Designing a Nanobody Against Thioredoxin

The target is thioredoxin from Acidimicrobiia: MTTRPHPTTDARFAFDVLRADQPVVVDFYADWCRSCQLLDPVLDELAADWGDRIRVVKLDVEANPHTAERYGVKGIPTLILFEAGEERDRMVNVIRRQAIEDRLGTLVP

The starting nanobody, numbered sequentially like the target, is: QVQLQESGGGLVQAGGSLRLSCAASGSIISLYTTTWYRQAPGKQREWVATMITPSLKFYASSVEGRFTLSRDNAKNTVYLQMNSLKPEDTAVYYCNLRRGSAEYWGQGTQVTVSS

Predicted complex (target, then binder):
Amino acid sequence: MTTRPHPTTDARFAFDVLRADQPVVVDFYADWCRSCQLLDPVLDELAADWGDRIRVVKLDVEANPHTAERYGVKGIPTLILFEAGEERDRMVNVIRRQAIEDRLGTLVP
Amino acid sequence: QVQLQESGGGLVQAGGSLRLSCAASGSIISLYTTTWYRQAPGKQREWVATMITPSLKFYASSVEGRFTLSRDNAKNTVYLQMNSLKPEDTAVYYCNLRRGSAEYWGQGTQVTVSS
Repeated sequence: MTTRPHPTTDARFAFDVLRADQPVVVDFYADWCRSCQLLDPVLDELAADWGDRIRVVKLDVEANPHTAERYGVKGIPTLILFEAGEERDRMVNVIRRQAIEDRLGTLVP
Repeated sequence: QVQLQESGGGLVQAGGSLRLSCAASGSIISLYTTTWYRQAPGKQREWVATMITPSLKFYASSVEGRFTLSRDNAKNTVYLQMNSLKPEDTAVYYCNLRRGSAEYWGQGTQVTVSS
């Protein structure tokens, strides 16, 4: 059984992300965003490799504008790392697997 | 029935500016996500910019910093201000409105940027 990224919404964000027991990487994306589409298979691989250690969550900014506005998302894709309900880091327009792993490797034990 | 009328295209020298308009009739434009696409001859249609709300706008990297979306609710119109135009911006520009499963397209307006 392979762990995969799963969607969240404005209504579920607190439960899926802020109250999670593990670090959460949130992908802010939209269907019309080409770079977001290129990031999808990378996040599929990372989610599978991380399993329960790091949760990968996706938020569609078109359907869920309030959360995107709350966190000041100005470009997509944006990956935000949350730990214990707090934003720890963000990566804007970073879609290469190694860049993501290098950044998260310094922040998540 | 929602109808869209694009306008504001034309011929301009490189480095110049144009403002495209997308005027809606038959519904209130602020209820919709507005997206601009463009298509140059022989190329696939390219995403340019999207306004979800006045405070939530996104731009393709090729136009960011040069193009700006805005909306005038009284005129039921969304604008695309295009500054520092380059020959590679030459295309037919299309306005798209989307809300849930509803989607509407304008007829397109030609933008030609000469070097």

All structures and binding outcomes here are predictions from modeled complexes, not measurements.

Round 1. Problem: The binder's CDR2 residue Ile52 rests against target Val61 and Glu62, while Glu103 in CDR3 has no stable contact. What do I52V and E103R do? Solution: Predicted binding is essentially unchanged, so the starting design remains the baseline. The shorter Val52 keeps only Glu62, Arg103 finds no partner, and binder Arg98 adds packing against Glu62.

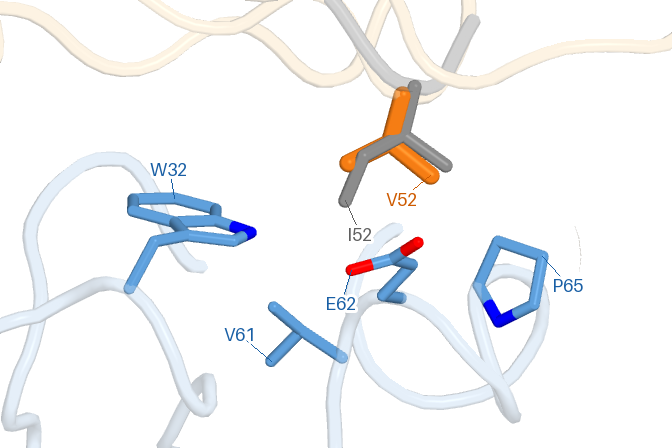
I52V, with the old side chain gray, the new one orange, and target Trp32, Val61, Glu62 and Pro65 blue. These views use one predicted model apiece and draw its polar contacts as dashes; the text goes by what most predictions agree on, which may be fewer bonds.

Round 2. Problem: Binder Lys57 in CDR2 grazes target Lys74, and Ser101 in CDR3 has no lasting contact. Do K57L and S101T matter? Solution: Expected affinity stays about level, and neither is kept. The contacts remain as they were, suggesting that both positions are peripheral.

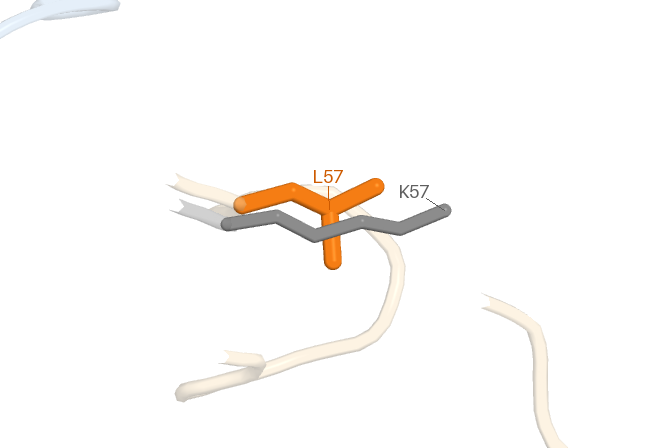
K57L, with no target residue near enough to draw.

Round 3. Problem: Binder Thr33 in CDR1 lies against target Glu62 and hydrogen-bonds to it, while binder Glu103 is unengaged. What follows from T33S with E103R? Solution: Predicted binding is improved, and both substitutions enter the baseline. Ser33 preserves both contacts, and Arg103 brushes target Asp31. A smaller hydroxyl side chain or a positive charge may suit this acidic surface, but neither is tested alone.

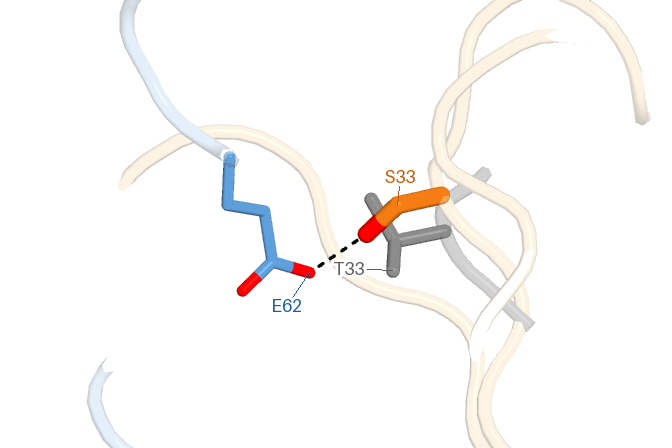
T33S beside target Glu62.

Round 4. Problem: Binder Ser33 now supplies that hydrogen bond to target Glu62. How does S33E fare? Solution: It is expected to reduce affinity sharply and is dropped. No reliable binding pose emerges, probably because a longer, negative side chain crowds and repels Glu62.

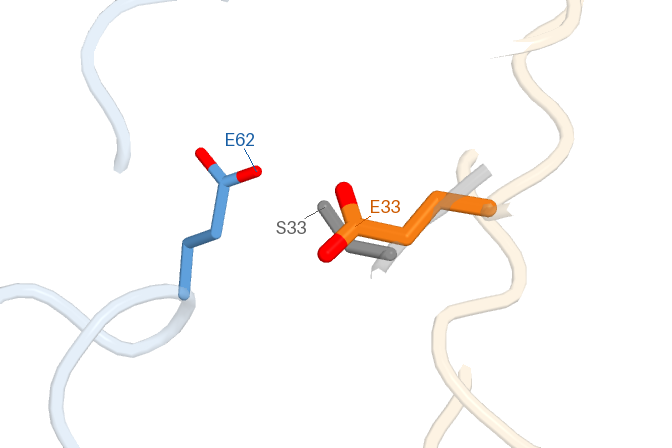
S33E beside target Glu62.

Round 5. Problem: Binder Ser33 bonds to target Glu62, and binder Ile52 touches target Val61, Glu62 and Pro65. What about S33Y with I52P? Solution: Predicted binding is greatly reduced, and the baseline stands. The complex cannot be modeled with confidence. Tyrosine may be too bulky, proline may distort CDR2, or both.

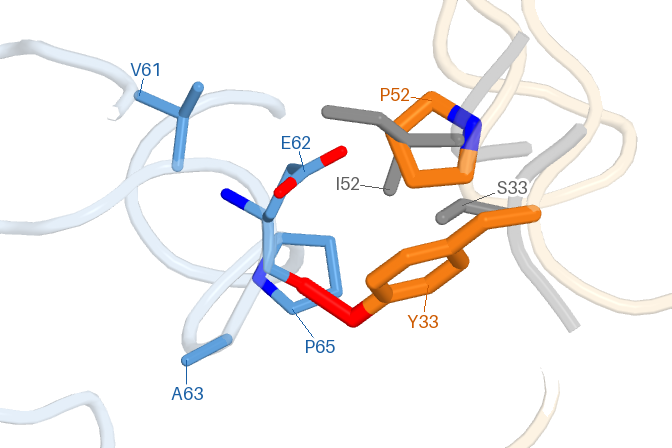
S33Y and I52P with target Val61, Glu62, Ala63 and Pro65.

Round 6. Problem: Binder Leu56 in CDR2 covers the target's helical Pro65, Ala68 and Glu69, while Arg98 in CDR3 forms a salt bridge with target Glu62. What do L56G and R98N bring? Solution: The pair is expected to reduce affinity and is set aside. Gly56 loses the helix, while Asn98 hydrogen-bonds to Glu62 amid rearranged neighboring contacts. The new hydrogen bonds apparently cannot replace the lost nonpolar contact and charge pairing.

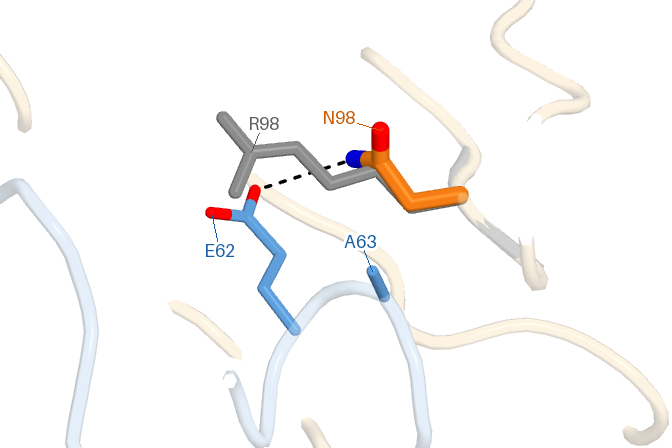
R98N near target Glu62 and Ala63, with the old binder laid onto the new pose.

Round 7. Problem: In the binder's CDR2, Thr53 and Ser55 both hydrogen-bond to target Glu69. What happens with T53Y and S55Y? Solution: Predicted binding falls steeply, so neither is retained. Tyr53 only skims target Pro65, Tyr55 leans on Glu69, and both hydrogen bonds disappear. The rings likely hold their hydroxyls too far out to serve Glu69.

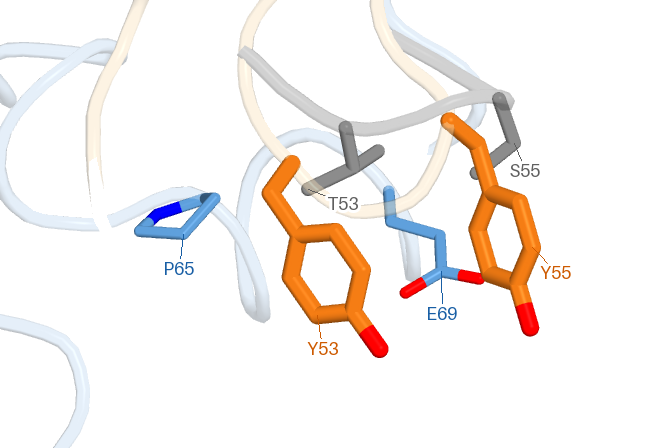
T53Y and S55Y with target Pro65 and Glu69.

Round 8. Problem: Binder Thr50 in CDR2 sits against target Trp32. What is the effect of T50M? Solution: Predicted binding is reduced, and threonine stays. Met50 reaches target Trp32 and Glu62, but the pose shifts, separating binder framework residue Trp47 from Trp32 and breaking binder Thr53's bond to target Glu69. The longer side chain seems to need more room than the site offers.

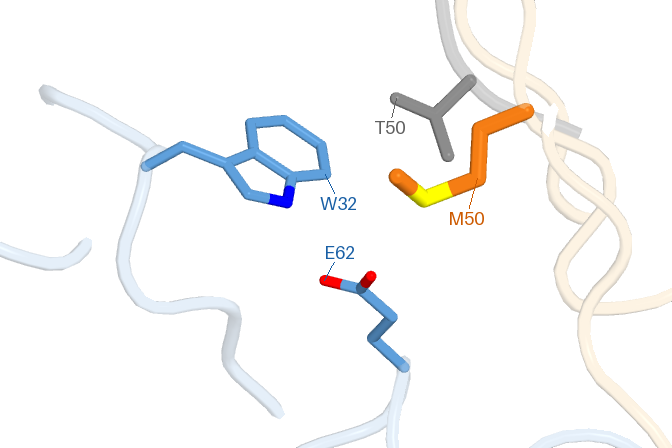
T50M with target Trp32 and Glu62.

Round 9. Problem: Binder Phe58 in CDR2 nestles among target loop residues Trp32, Val61, Lys74, Gly75 and Ile76, and binder Arg98 pairs with target Glu62. How do F58L and R98F fare? Solution: A large loss of affinity is predicted, and both are discarded. There is no dependable pose to inspect. Removing either the ring at 58 or the charge at 98 could be responsible.

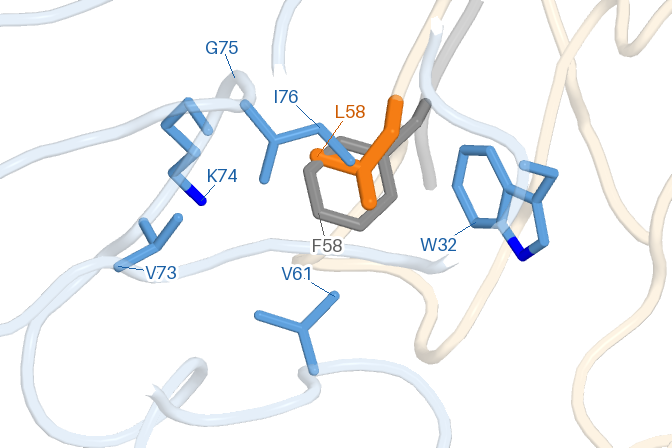
F58L among target Trp32, Val61 and Val73 through Ile76.

Round 10. Problem: The hydroxyls of binder Thr53 and Ser55 share target Glu69. What changes with T53D and S55D? Solution: These substitutions are expected to reduce affinity, so the baseline holds. Asp53 places a negative charge near Glu69, and Asp55 hardly meets it. Replacing hydrogen-bond donors with like charges is the likely cost.

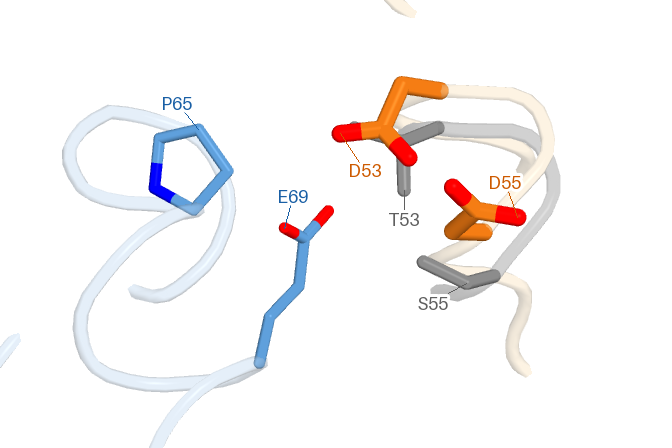
T53D and S55D with target Pro65 and Glu69.

Round 11. Problem: Binder Ile28 in CDR1 has no persistent contact, while binder Ile52 meets target Val61, Glu62 and Pro65. What results from I28S with I52V? Solution: The pair is expected to enhance affinity and joins the baseline. Ser28 remains unengaged and Val52 releases Val61, but binder Thr50 gains a hydrogen bond to target Trp32, and binder Arg98 a salt bridge to target Asp60. Valine may let its neighbors settle differently, yet it brought no gain in the combination of round 1 and cannot take sole credit.

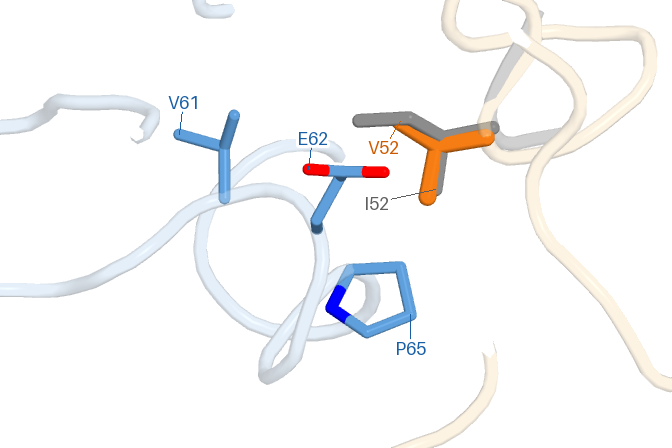
I52V with target Val61, Glu62 and Pro65.

Round 12. Problem: Binder Thr53 touches target Pro65 and bonds to Glu69, while binder Phe58 occupies the site beside target Trp32. What do T53L and F58I do? Solution: Predicted binding is severely reduced, and neither carries forward. The binder's placement becomes uncertain. Leucine's side chain cannot hydrogen-bond and isoleucine lacks a flat ring, so either could contribute.

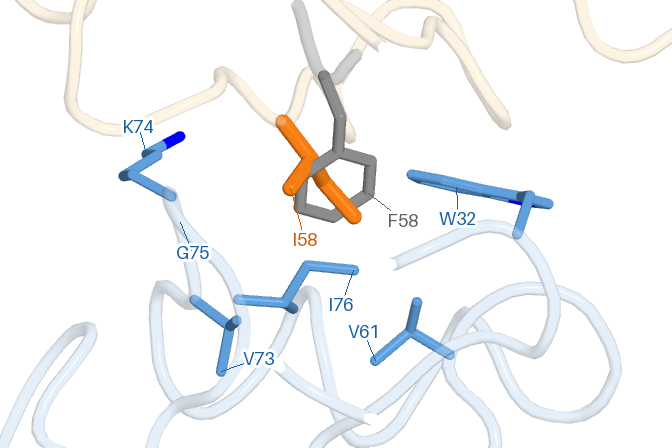
F58I among target Trp32, Val61 and Val73 through Ile76.

Round 13. Problem: Binder Ser33 and Ser55 hydrogen-bond to target Glu62 and Glu69, respectively. Where do S33A and S55R lead? Solution: Expected affinity is reduced, and both serines stay. Ala33 touches Glu62 without bonding, while Arg55 leaves Glu69 and makes a backbone hydrogen bond with target Lys74. Binder Thr35 picks up a bond to Glu62, but losing the two hydroxyls probably outweighs these gains.

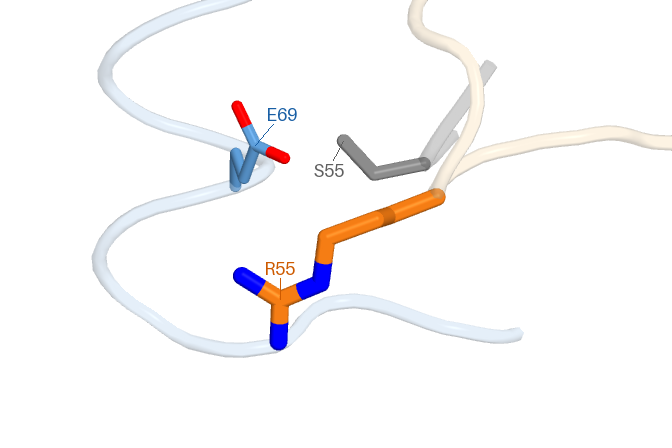
S55R beside target Glu69.

Round 14. Problem: Binder Phe58 contacts the target loops around Trp32 and Ile76, and binder Arg98 now bridges to target Asp31, Asp60 and Glu62. What comes of F58Y with R98K? Solution: Predicted binding is about the same, and the baseline is retained. Tyr58 preserves the ring's contacts and adds a hydrogen bond to the backbone of target Val73. Lys98 misses Asp60, and binder Arg103 loses a salt bridge to Asp31. Gains and losses may cancel.

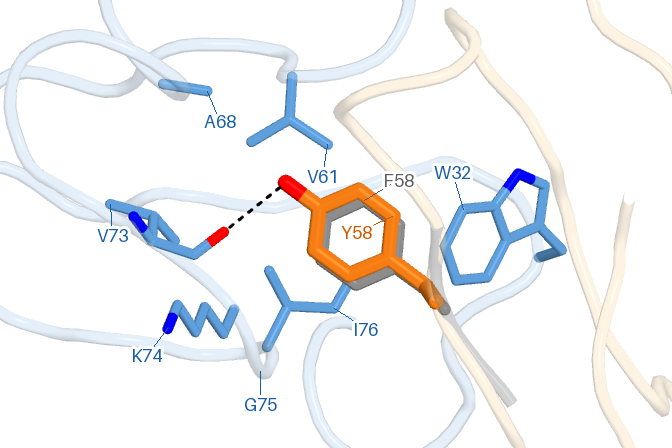
F58Y among target Trp32, Val61, Ala68 and Val73 through Ile76.

Round 15. Problem: Binder Phe58 spans target Trp32, Val61 and Lys74 through Ile76. What does F58S do alone? Solution: It is expected to reduce affinity greatly and is not adopted. Ser58 keeps only Trp32, and the pose moves, breaking the bonds from binder Ser33 and Ser55 to their target glutamates. The ring appears to anchor the wider interface.

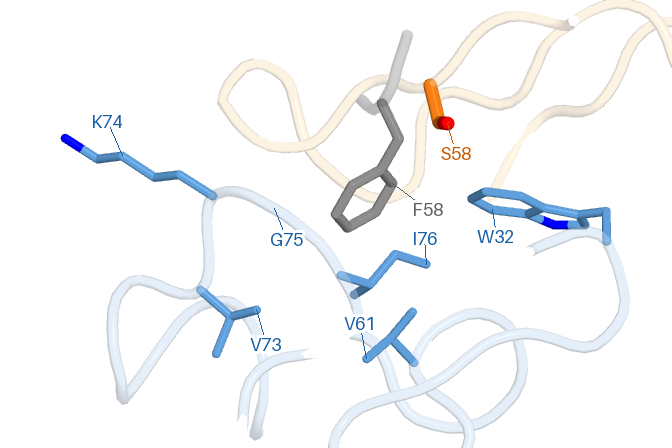
F58S among target Trp32, Val61 and Val73 through Ile76.

Round 16. Problem: Binder Tyr32 in CDR1 makes no sustained contact with the target. What does Y32T do? Solution: Predicted binding is improved, and the substitution enters the baseline. Thr32 also has no stable partner, and binder Arg98 loses its bridge to target Asp31. The contacts do not explain the gain.

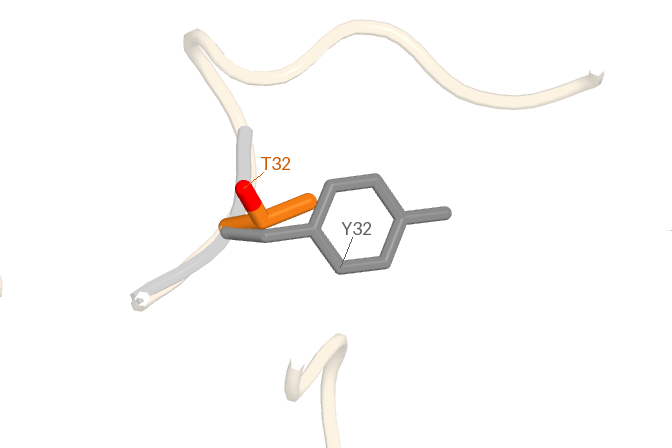
Y32T, with no target residue near enough to draw.

The best design comes from round 16 and carries I28S, Y32T, T33S, I52V and E103R. Its interface is modeled with confidence, and its predicted binding is greatly improved over the start.

Its sequence is: QVQLQESGGGLVQAGGSLRLSCAASGSSISLTSTTWYRQAPGKQREWVATMVTPSLKFYASSVEGRFTLSRDNAKNTVYLQMNSLKPEDTAVYYCNLRRGSARYWGQGTQVTVSS

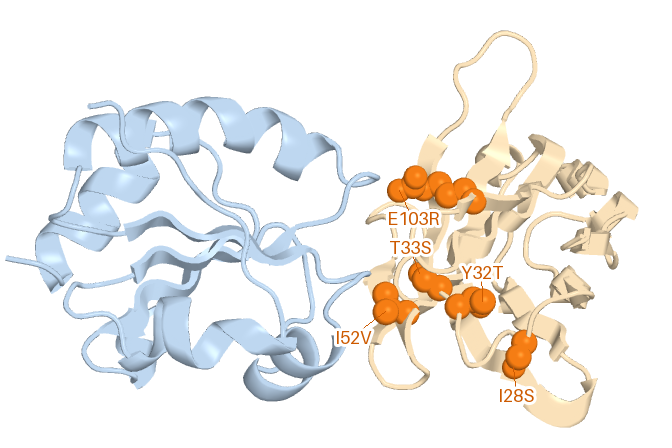
The final complex, with the target pale blue, the binder pale orange and the side chains that differ from the start as orange spheres.

What does this target want from a binder? The predictions favor an aromatic ring at binder position 58, phenylalanine or possibly tyrosine, among target Trp32, Val61 and Lys74 through Ile76. Binder Trp47 and a compact Thr50 also meet Trp32, while the binder's nonpolar Val52 and Leu56 lie against the target around Pro65.

For the target's acidic residues, the predictions favor small hydroxyls and positive charges: binder Ser33 for Glu62, Thr53 and Ser55 for Glu69, Arg98 for Asp60 and Glu62, and Arg103 for Asp31. They disfavor acidic side chains facing those glutamates, methionine at binder position 50 and loss of the ring at 58. Paired substitutions also caution, less directly, against bulk or lost hydroxyls at 33, 53 and 55, proline at 52, glycine at 56 and an uncharged residue at 98.